# Substitutions in a nanobody directed at a PD-(D/E)XK domain protein

The target was a PD-(D/E)XK endonuclease-like domain-containing protein from Eubacteriales.

Target sequence: MGMTVEVPELPELTFDEASHIYRLNGDIIPSVSKLMEPLKDQCYGGISKRTLENAAIKGSAVHNSIENWIKFGIDDIPSEHRGYFNGFVEWWKQYKPRVFGSEVRIYHKLMRYGGTIDLLCEIGGLLELIDFKTTYTLLEMACGVQLEAYSQALISHGITPQRKHILHLKKDGKWSFREFPAKDPARCRVVGALKCLYDYEQSYK

Starting nanobody, numbered sequentially along the chain: QLQLVESGGGLVQAGGSMRLSCAASRNIDDLGMGWHRQAPGKQRELVAKIFGSSPDYADSVKGRFTISRDNTKNTVYLQMNSLKVEDTAVYYCAAYDEDDDEFYWGQGTQVTVSS

Structure prediction before any mutation:
């Protein structure tokens, strides 16, 4: 029997794309990306803002085309990003995921941070939490904490991922599928510390 | 125009260590830098790459090889420890420029690991 996972409709959570702000019942909450800033700054401090913005634009374009393909079967990838998308399609053909949700907006009920999960699916009878990356390298320190933050948010809604992966898509159409531990108490504590730091900083505003 | 010049290759016994250097002709701060290798009769493969301070490694070299960069010298290094005969290859320095979507390649340096 295949598993059944119902992704909740969360009308209390809103996201403004122009400002990149999540609100929970109207109150601003930090995104997972916002919480990750101290870790990302450690690793990207020597890279110009322009170059990081270009990488982010690429990532958004690839994510959008993947979503359109999952939902509608549409291949709308810009030609300059074809390799990343081809890698996704090859991964999809090999792993044959059964999708429960894509671009899933979620928040942690107690810690009150929000984010968007790229893919929640079944592979081989196990519930998978997958995040897509198109960066030149994987920032492993941050990726593991980011996945844990999403996982803890899902758990707060009664959904427990059994596996967590980064799907790293590369310009040449190659890809890697890197597993992170399903239960990771150390990274869970890091998520808590980052939220604590965020709350402390907000108390002085 | 970006030129990359590798150095440090040569002959080493299995189990030994070697450090490769790659000097760039201009600033590398915003570039993805990497090392690839090509063994005789094989396709060129990624060994290690780095963007900012975020490294990534091929599975076959994890724990044995370390990539690093010194942006003040426009230089990238590959420290290779616990070398195996199967590490024998021509090693190429590569740079990736995110802004113009271009790869730049060095001419390569030979690494030979004898048993």
């Amino acid at each position: 029997m295949g598993m059944t996972v119902e992704v909740p409709e969360l009308p209390e959570l809103t996201f403004d794309e122009a400002s990149h702000i999540y609100r929970l019942n109207g109150d601003i909450i930090p995104s997972v990306s916002k919480l990750m800033e101290p870790l990302k700054d450690q690793c990207y401090g020597g890279i110009s803002k322009r170059t990081l913005e270009n990488a982010a634009i690429k990532g958004s374009a690839v994510h959008n085309s993947i979503e359109n393909w999952i939902k509608f079967g549409i291949d709308d990838i810009p030609s300059e990003h074809r390799g990343y998308f081809n890698g996704f399609v090859e991964w999809w053909k090999q792993y044959k995921p059964r999708v429960f949700g894509s671009e899933v907006r979620i928040y942690h009920k107690l810690m009150r941070y929000g984010g968007t999960i790229d893919l929640l699916c079944e592979i081989g009878g196990l519930l998978e939490l997958i995040d897509f990356k198109t960066t030149y390298t994987l920032l492993e320190m941050a990726c593991g904490v980011q996945l844990e933050a999403y996982s803890q948010a899902l758990i707060s809604h009664g959904i427990t991922p059994q596996r967590k992966h980064i799907l790293h898509l590369k310009k040449d159409g190659k890809w890697s599928f890197r597993e992170f531990p399903a239960k990771d108490p150390a990274r869970c504590r890091v998520v808590g510390a980052l939220k604590c730091l965020y709350d402390y900083e907000q108390s002085y505003k | 125009q970006l030129q990359l010049v590798e150095s440090g290759g040569g002959l080493v016994q299995a189990g030994g260590s070697m450090r490769l250097s790659c000097a760039a002709s201009r600033n590398i701060d915003d570039l993805g830098m990497g090392w690839h290798r090509q063994a005789p009769g094989k396709q060129r493969e990624l060994v290690a790459k780095i963007f900012g301070s975020s490294p990534d490694y091929a599975d076959s070299v994890k724990g044995r090889f370390t990539i690093s960069r010194d942006n003040t010298k426009n230089t990238v290094y590959l420290q290779m420890n616990s070398l195996k005969v199967e590490d024998t290859a021509v090693y190429y320095c590569a740079a990736y420029d995110e802004d113009d979507d271009e790869f730049y390649w060095g001419q390569g340096t030979q690494v030979t690991v004898s048993s």

All structures and outcomes were computed rather than measured, with each effect judged by comparing predicted interfaces.

## CDR2 and its neighbour CDR1

The binder substitutions F51I/D56E seemed to hurt predicted binding. In the parent, F51 lay against target Y44, I47, Y136 and T137, while binder D56 touched target T137 and formed a salt bridge with R178. The mutant could not be placed reliably. Isoleucine may have covered the largely hydrophobic patch less well than a ring, but its effect was not separated from that of the longer acid.

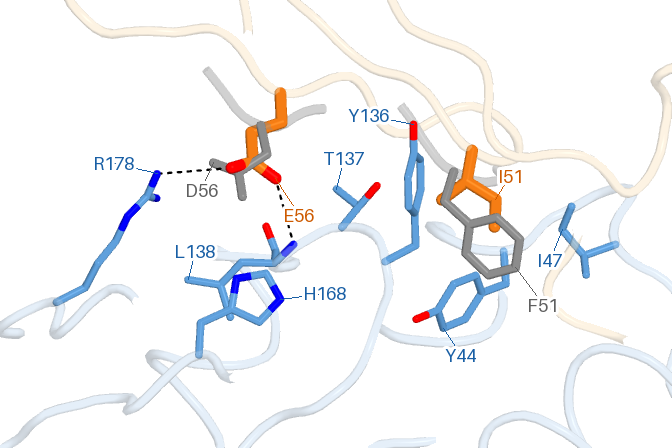
F51I/D56E is shown with target Y44, I47, Y136, T137 and R178, with old side chains gray, new ones orange and target residues blue. Each close-up shows one of several predicted models, with close polar atoms joined by dashes; the text goes by what most predictions agree on, which may be fewer bonds.

Introduced into the same parent, D29F/F51W was a setback for modelled binding. Binder D29 had only grazed target G46 and I47, and the mutant's own contacts were uncertain. Setbacks with both a smaller and a larger residue at 51 suggested a site shaped for phenylalanine, although neither was tested alone.

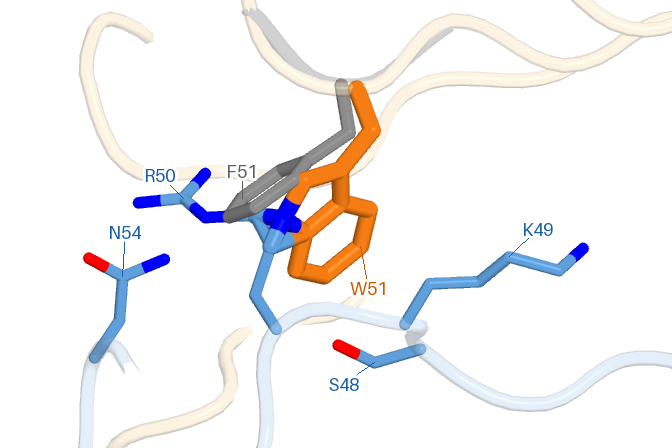
F51W is shown near target S48, K49, R50 and N54, with the parent laid onto the mutant's pose.

## CDR3 and the turn of CDR2

What D101A produced was much weaker predicted binding. Binder D101 had rested against target K171 and formed a salt bridge with it. Alanine cannot pair with a lysine in this way, which probably explains why the model no longer settled on a clear arrangement.

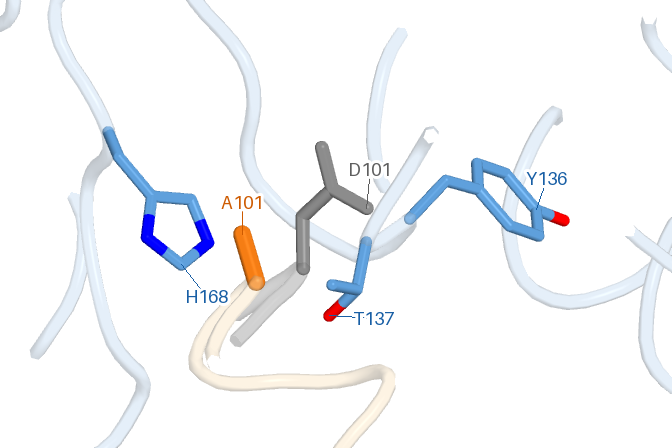
D101A is shown with target Y136, T137 and H168, with the parent superimposed on the mutant.

G52Y/Y96F appeared to hurt computed binding badly. Binder G52 had brushed target C43 and I47, and binder Y96 had packed against target Y136 and K171. No dependable complex emerged. A tyrosine may not have fitted where glycine sat, or the hydroxyl removed at 96 may have mattered.

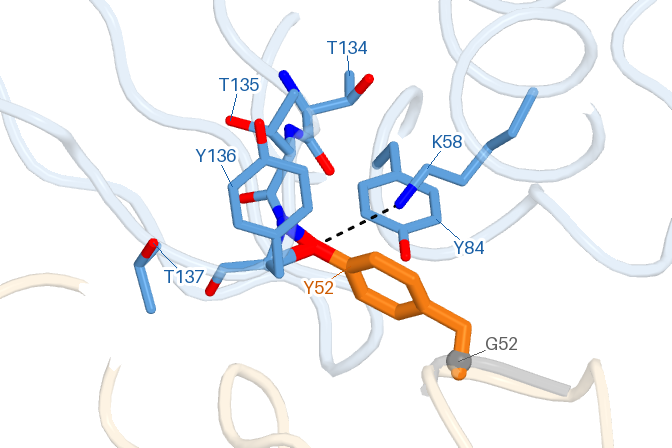
G52Y is shown near target K58, Y84 and T134 to T137, with the parent overlaid on the mutant.

In this binder, S53L/E98Y was a large improvement for predicted binding. L53 kept the backbone-to-backbone hydrogen bond with target C43 and exchanged the serine's side-chain bond for packing against that residue. Binder E98 had touched target A55 and paired with the charge of K58. Y98 instead lay across target T51, A55, K58 and Y136 and hydrogen-bonded to the Y136 backbone. Elsewhere, binder D56 gained a hydrogen bond to the backbone of target L138, and binder Y96 gained one to target K58.

Broad packing by a ring with a polar tip plausibly outweighed the lost salt bridge, although leucine may have shared the credit. This mutant became the parent.

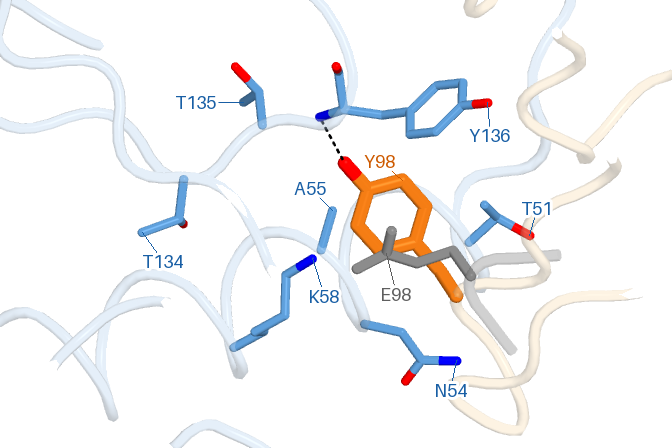
E98Y is shown among target T51, N54, A55, K58 and Y136.

## Polar contacts across the loops

D30L/L53R produced far weaker modelled binding. In CDR1, D30 had hydrogen-bonded to target S48 and T51 and, in this parent, formed a salt bridge with target R50. A leucine side chain could do neither, while arginine at 53 put a charge where leucine had packed against target C43. The mutant's position was too uncertain to show which mattered more.

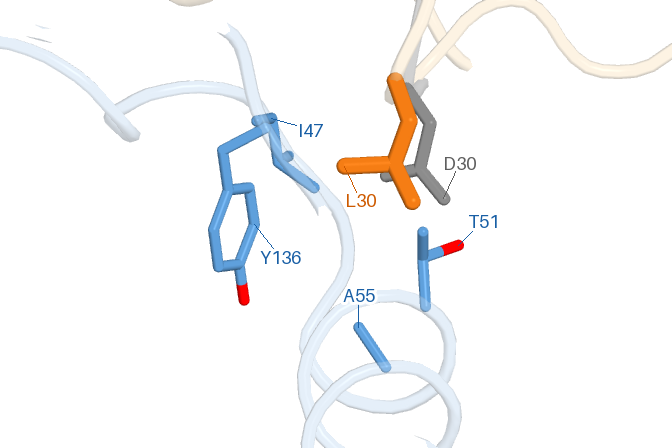
D30L is shown with target I47, T51, A55 and Y136, with the parent laid onto the mutant's pose.

S54F/D99E seemed to damage predicted binding severely. Binder S54 had touched target C43 and hydrogen-bonded to T137. Binder D99 had paired with target R50 and hydrogen-bonded to T51 and N54. With no trustworthy new pose, the cause could only be inferred: a ring may have crowded the serine's site, or glutamate's extra methylene may have carried the charge past its partners.

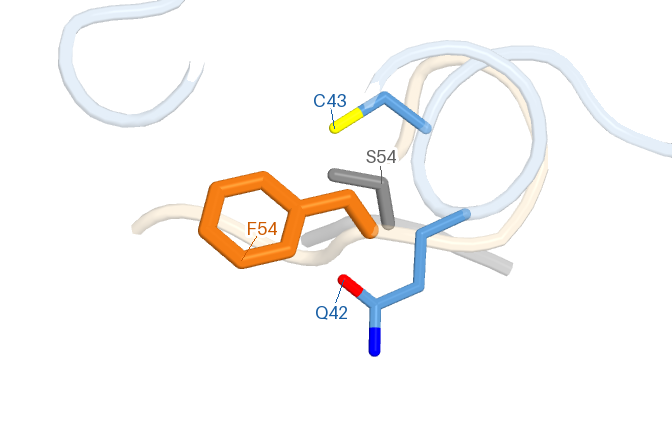
S54F is shown beside target Q42 and C43, with the parent superimposed on the mutant.

Introduced into CDR2, K49A/D56T was a major setback for computed binding. Binder K49 and D56 had both lain against target T137 while hydrogen-bonding to the backbone on either side, at Y136 and L138 respectively. The shorter replacements probably could not reach those groups, though the new contacts were unresolved.

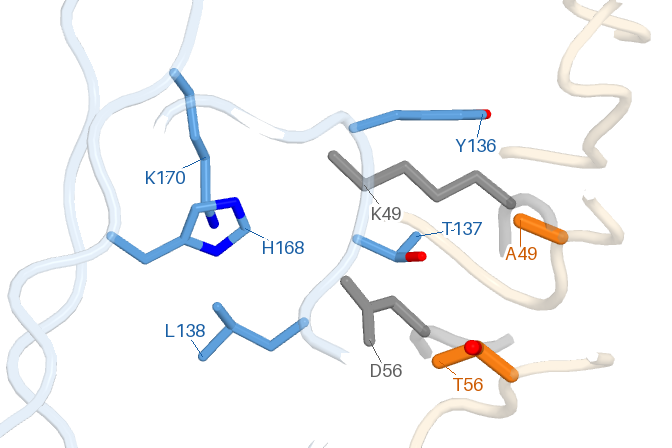
K49A/D56T is shown with target Y136, T137, L138, H168 and K170.

What D56E/Y98E produced was much weaker predicted binding. Restoring glutamate at 98 recovered the salt bridge to target K58 but gave up the ring's contacts with target T51 and Y136. Binder E56 still bonded to the backbone of target L138 but no longer touched T137. Nearby, binder L53 lost its packing against target C43, and binder S54 traded its hydrogen bonds with target T137 for one to the C43 backbone. The result supported tyrosine at 98, although the longer acid at 56 may also have disturbed CDR2.

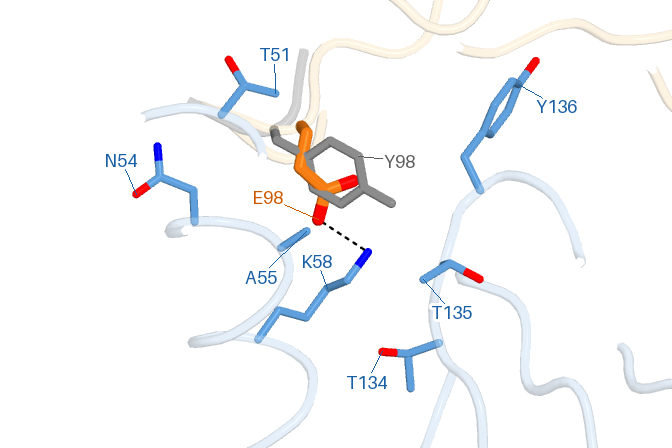
Y98E is shown among target T51, N54, A55, K58 and Y136.

I50T/Y96W appeared to harm modelled binding greatly, and the complex was poorly defined. Binder I50 had made only marginal contact with target Y136 and T137, whereas binder Y96 had packed against target Y136 and hydrogen-bonded to K58. Tryptophan added bulk and removed the hydroxyl, and threonine may have weakened the hydrophobic support of CDR2.

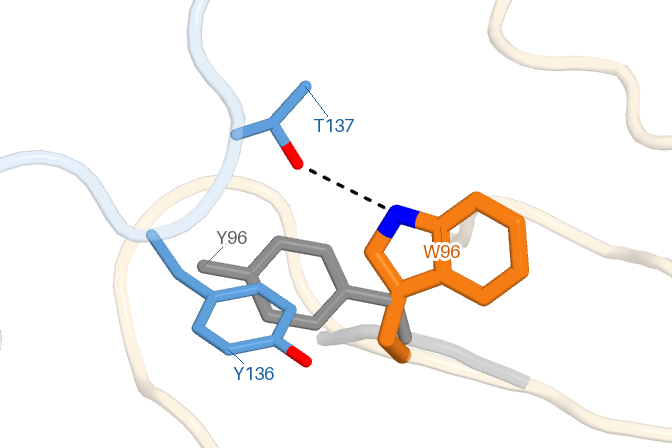
Y96W is shown with target Y136 and T137, with the parent overlaid on the mutant.

Placed in the parent, D30L/S54Y was a large setback for predicted binding, with no convincing pose. It removed the carboxylate that engaged target S48, R50 and T51, along with the small hydroxyl side chain beside target T137. Both sites again seemed to prefer short polar residues, though neither was changed alone.

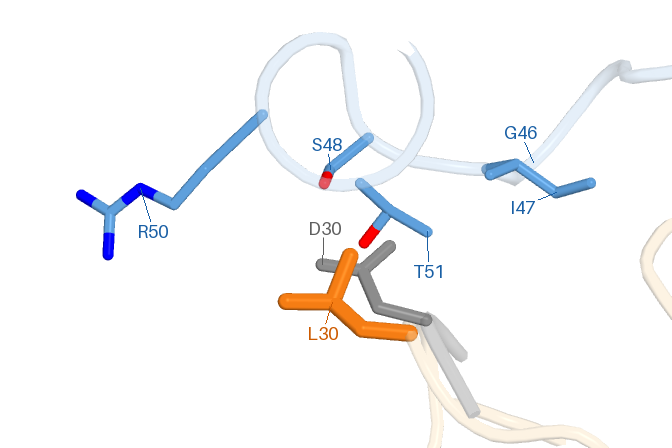
D30L is shown with target G46, I47, S48, R50 and T51.

## The rim of the interface and target K171

F103D produced far weaker computed binding. Binder F103 had rested against target Y136 and K171. Aspartate might have paired with that lysine, but no reliable complex was found. It removed the ring's packing and added another negative charge to an already acidic CDR3.

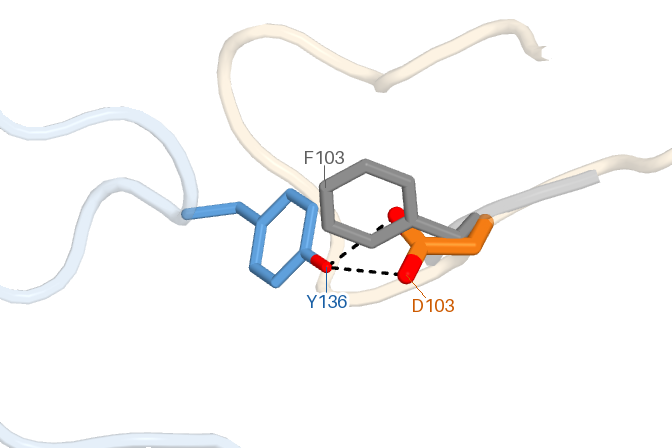
F103D is shown near target Y136, with the parent laid onto the mutant's pose.

F103M seemed to help predicted binding. Methionine gave up the ring's packing against target Y136 and K171 and made no consistent contact of its own, so the contacts did not explain the gain. The ring was evidently dispensable, and F103M was carried forward into the parent.

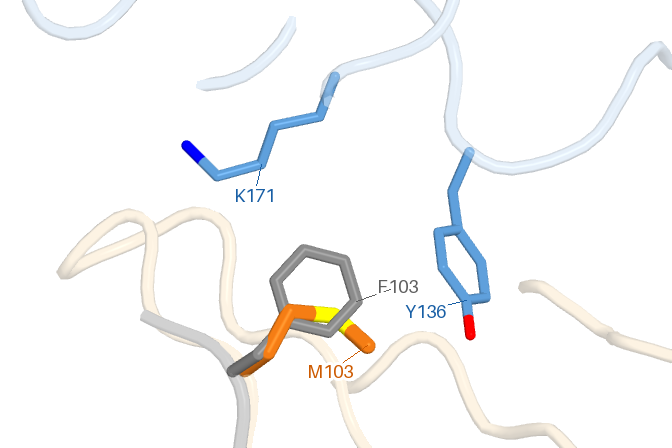
F103M is shown with target Y136 and K171.

Introduced into this parent, P55L/D100T was an essentially neutral change for modelled binding. Binder P55 had scarcely reached target T137, and neither D100 nor the two new residues engaged the target consistently. Binder M103 gained packing against target K171, while binder F51 lost contact with target Y136 and binder S54 lost its backbone hydrogen bond to target T137. These shifts may have offset one another. The parent was retained.

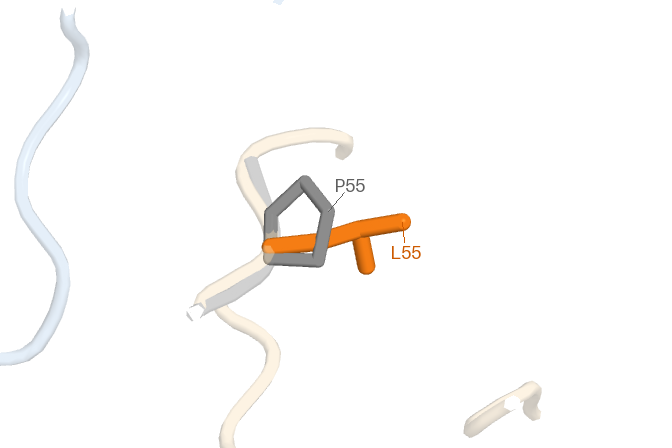
P55L is shown with no target residue close enough to be drawn.

What D100T/M103D produced was tighter predicted binding, and both substitutions were kept. Unlike methionine, D103 formed a salt bridge with target K171. T100, like the aspartate before it, had no lasting target contact. Binder D101 gained a backbone hydrogen bond to target K171, and binder D99 gained packing against target T51.

This mutant differed from the much poorer F103D mutant only by D100T, so the value of D103 depended on position 100. Removing one acid may have eased repulsion within CDR3 enough to accommodate another where it could reach the lysine.

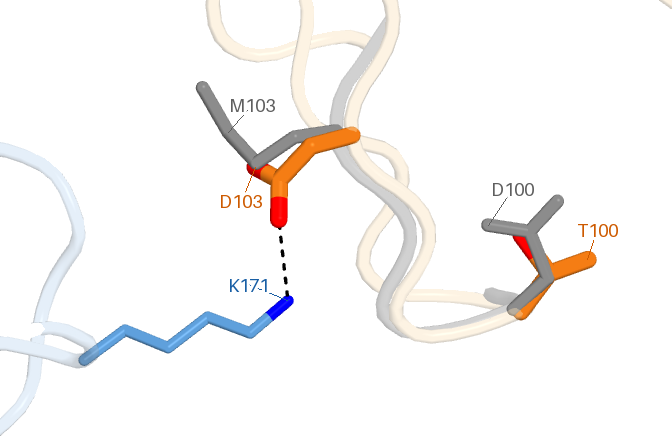
D100T/M103D is shown with target K171.

## The interface as a whole

The best design carried S53L/E98Y/D100T/F103D relative to the start. It was predicted to bind far better than the starting nanobody, and its interface was modelled with confidence.

Final sequence: QLQLVESGGGLVQAGGSMRLSCAASRNIDDLGMGWHRQAPGKQRELVAKIFGLSPDYADSVKGRFTISRDNTKNTVYLQMNSLKVEDTAVYYCAAYDYDTDEDYWGQGTQVTVSS

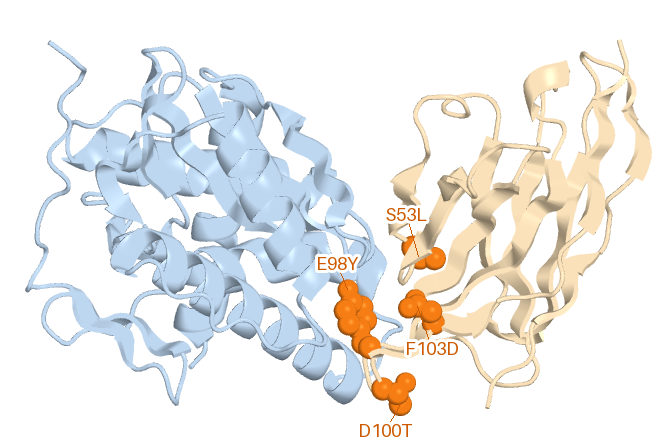
The final complex is shown with the target pale blue, the binder pale orange and the side chains that differ from the start as orange spheres.

The predictions favored aromatic packing around target Y136, supplied by binder F51, Y96 and Y98. The phenylalanine also covered target Y44, I47 and L52, while the tyrosines added hydrogen bonds to target K58 and the Y136 backbone. In CDR2, the favored arrangement placed leucine at 53 against target C43, with polar binder residues K49, S54 and D56 bonding along target Y136 to L138.

Aspartates were favored where they had partners: binder D30 and D99 at target R50 and its polar neighbours, and binder D101 and D103 at target K171, with D103 accompanied by a neutral threonine at 100.

The predictions argued most directly against removing the acid at 101 or adding one at 103 while D100 remained. On the less certain evidence of paired substitutions, they also disfavored rings at 52 or 54, leucine at 30, arginine at 53, longer acids at 56 or 99, shorter side chains at 49 or 56, and replacing the aromatic residues at 51, 96 or 98.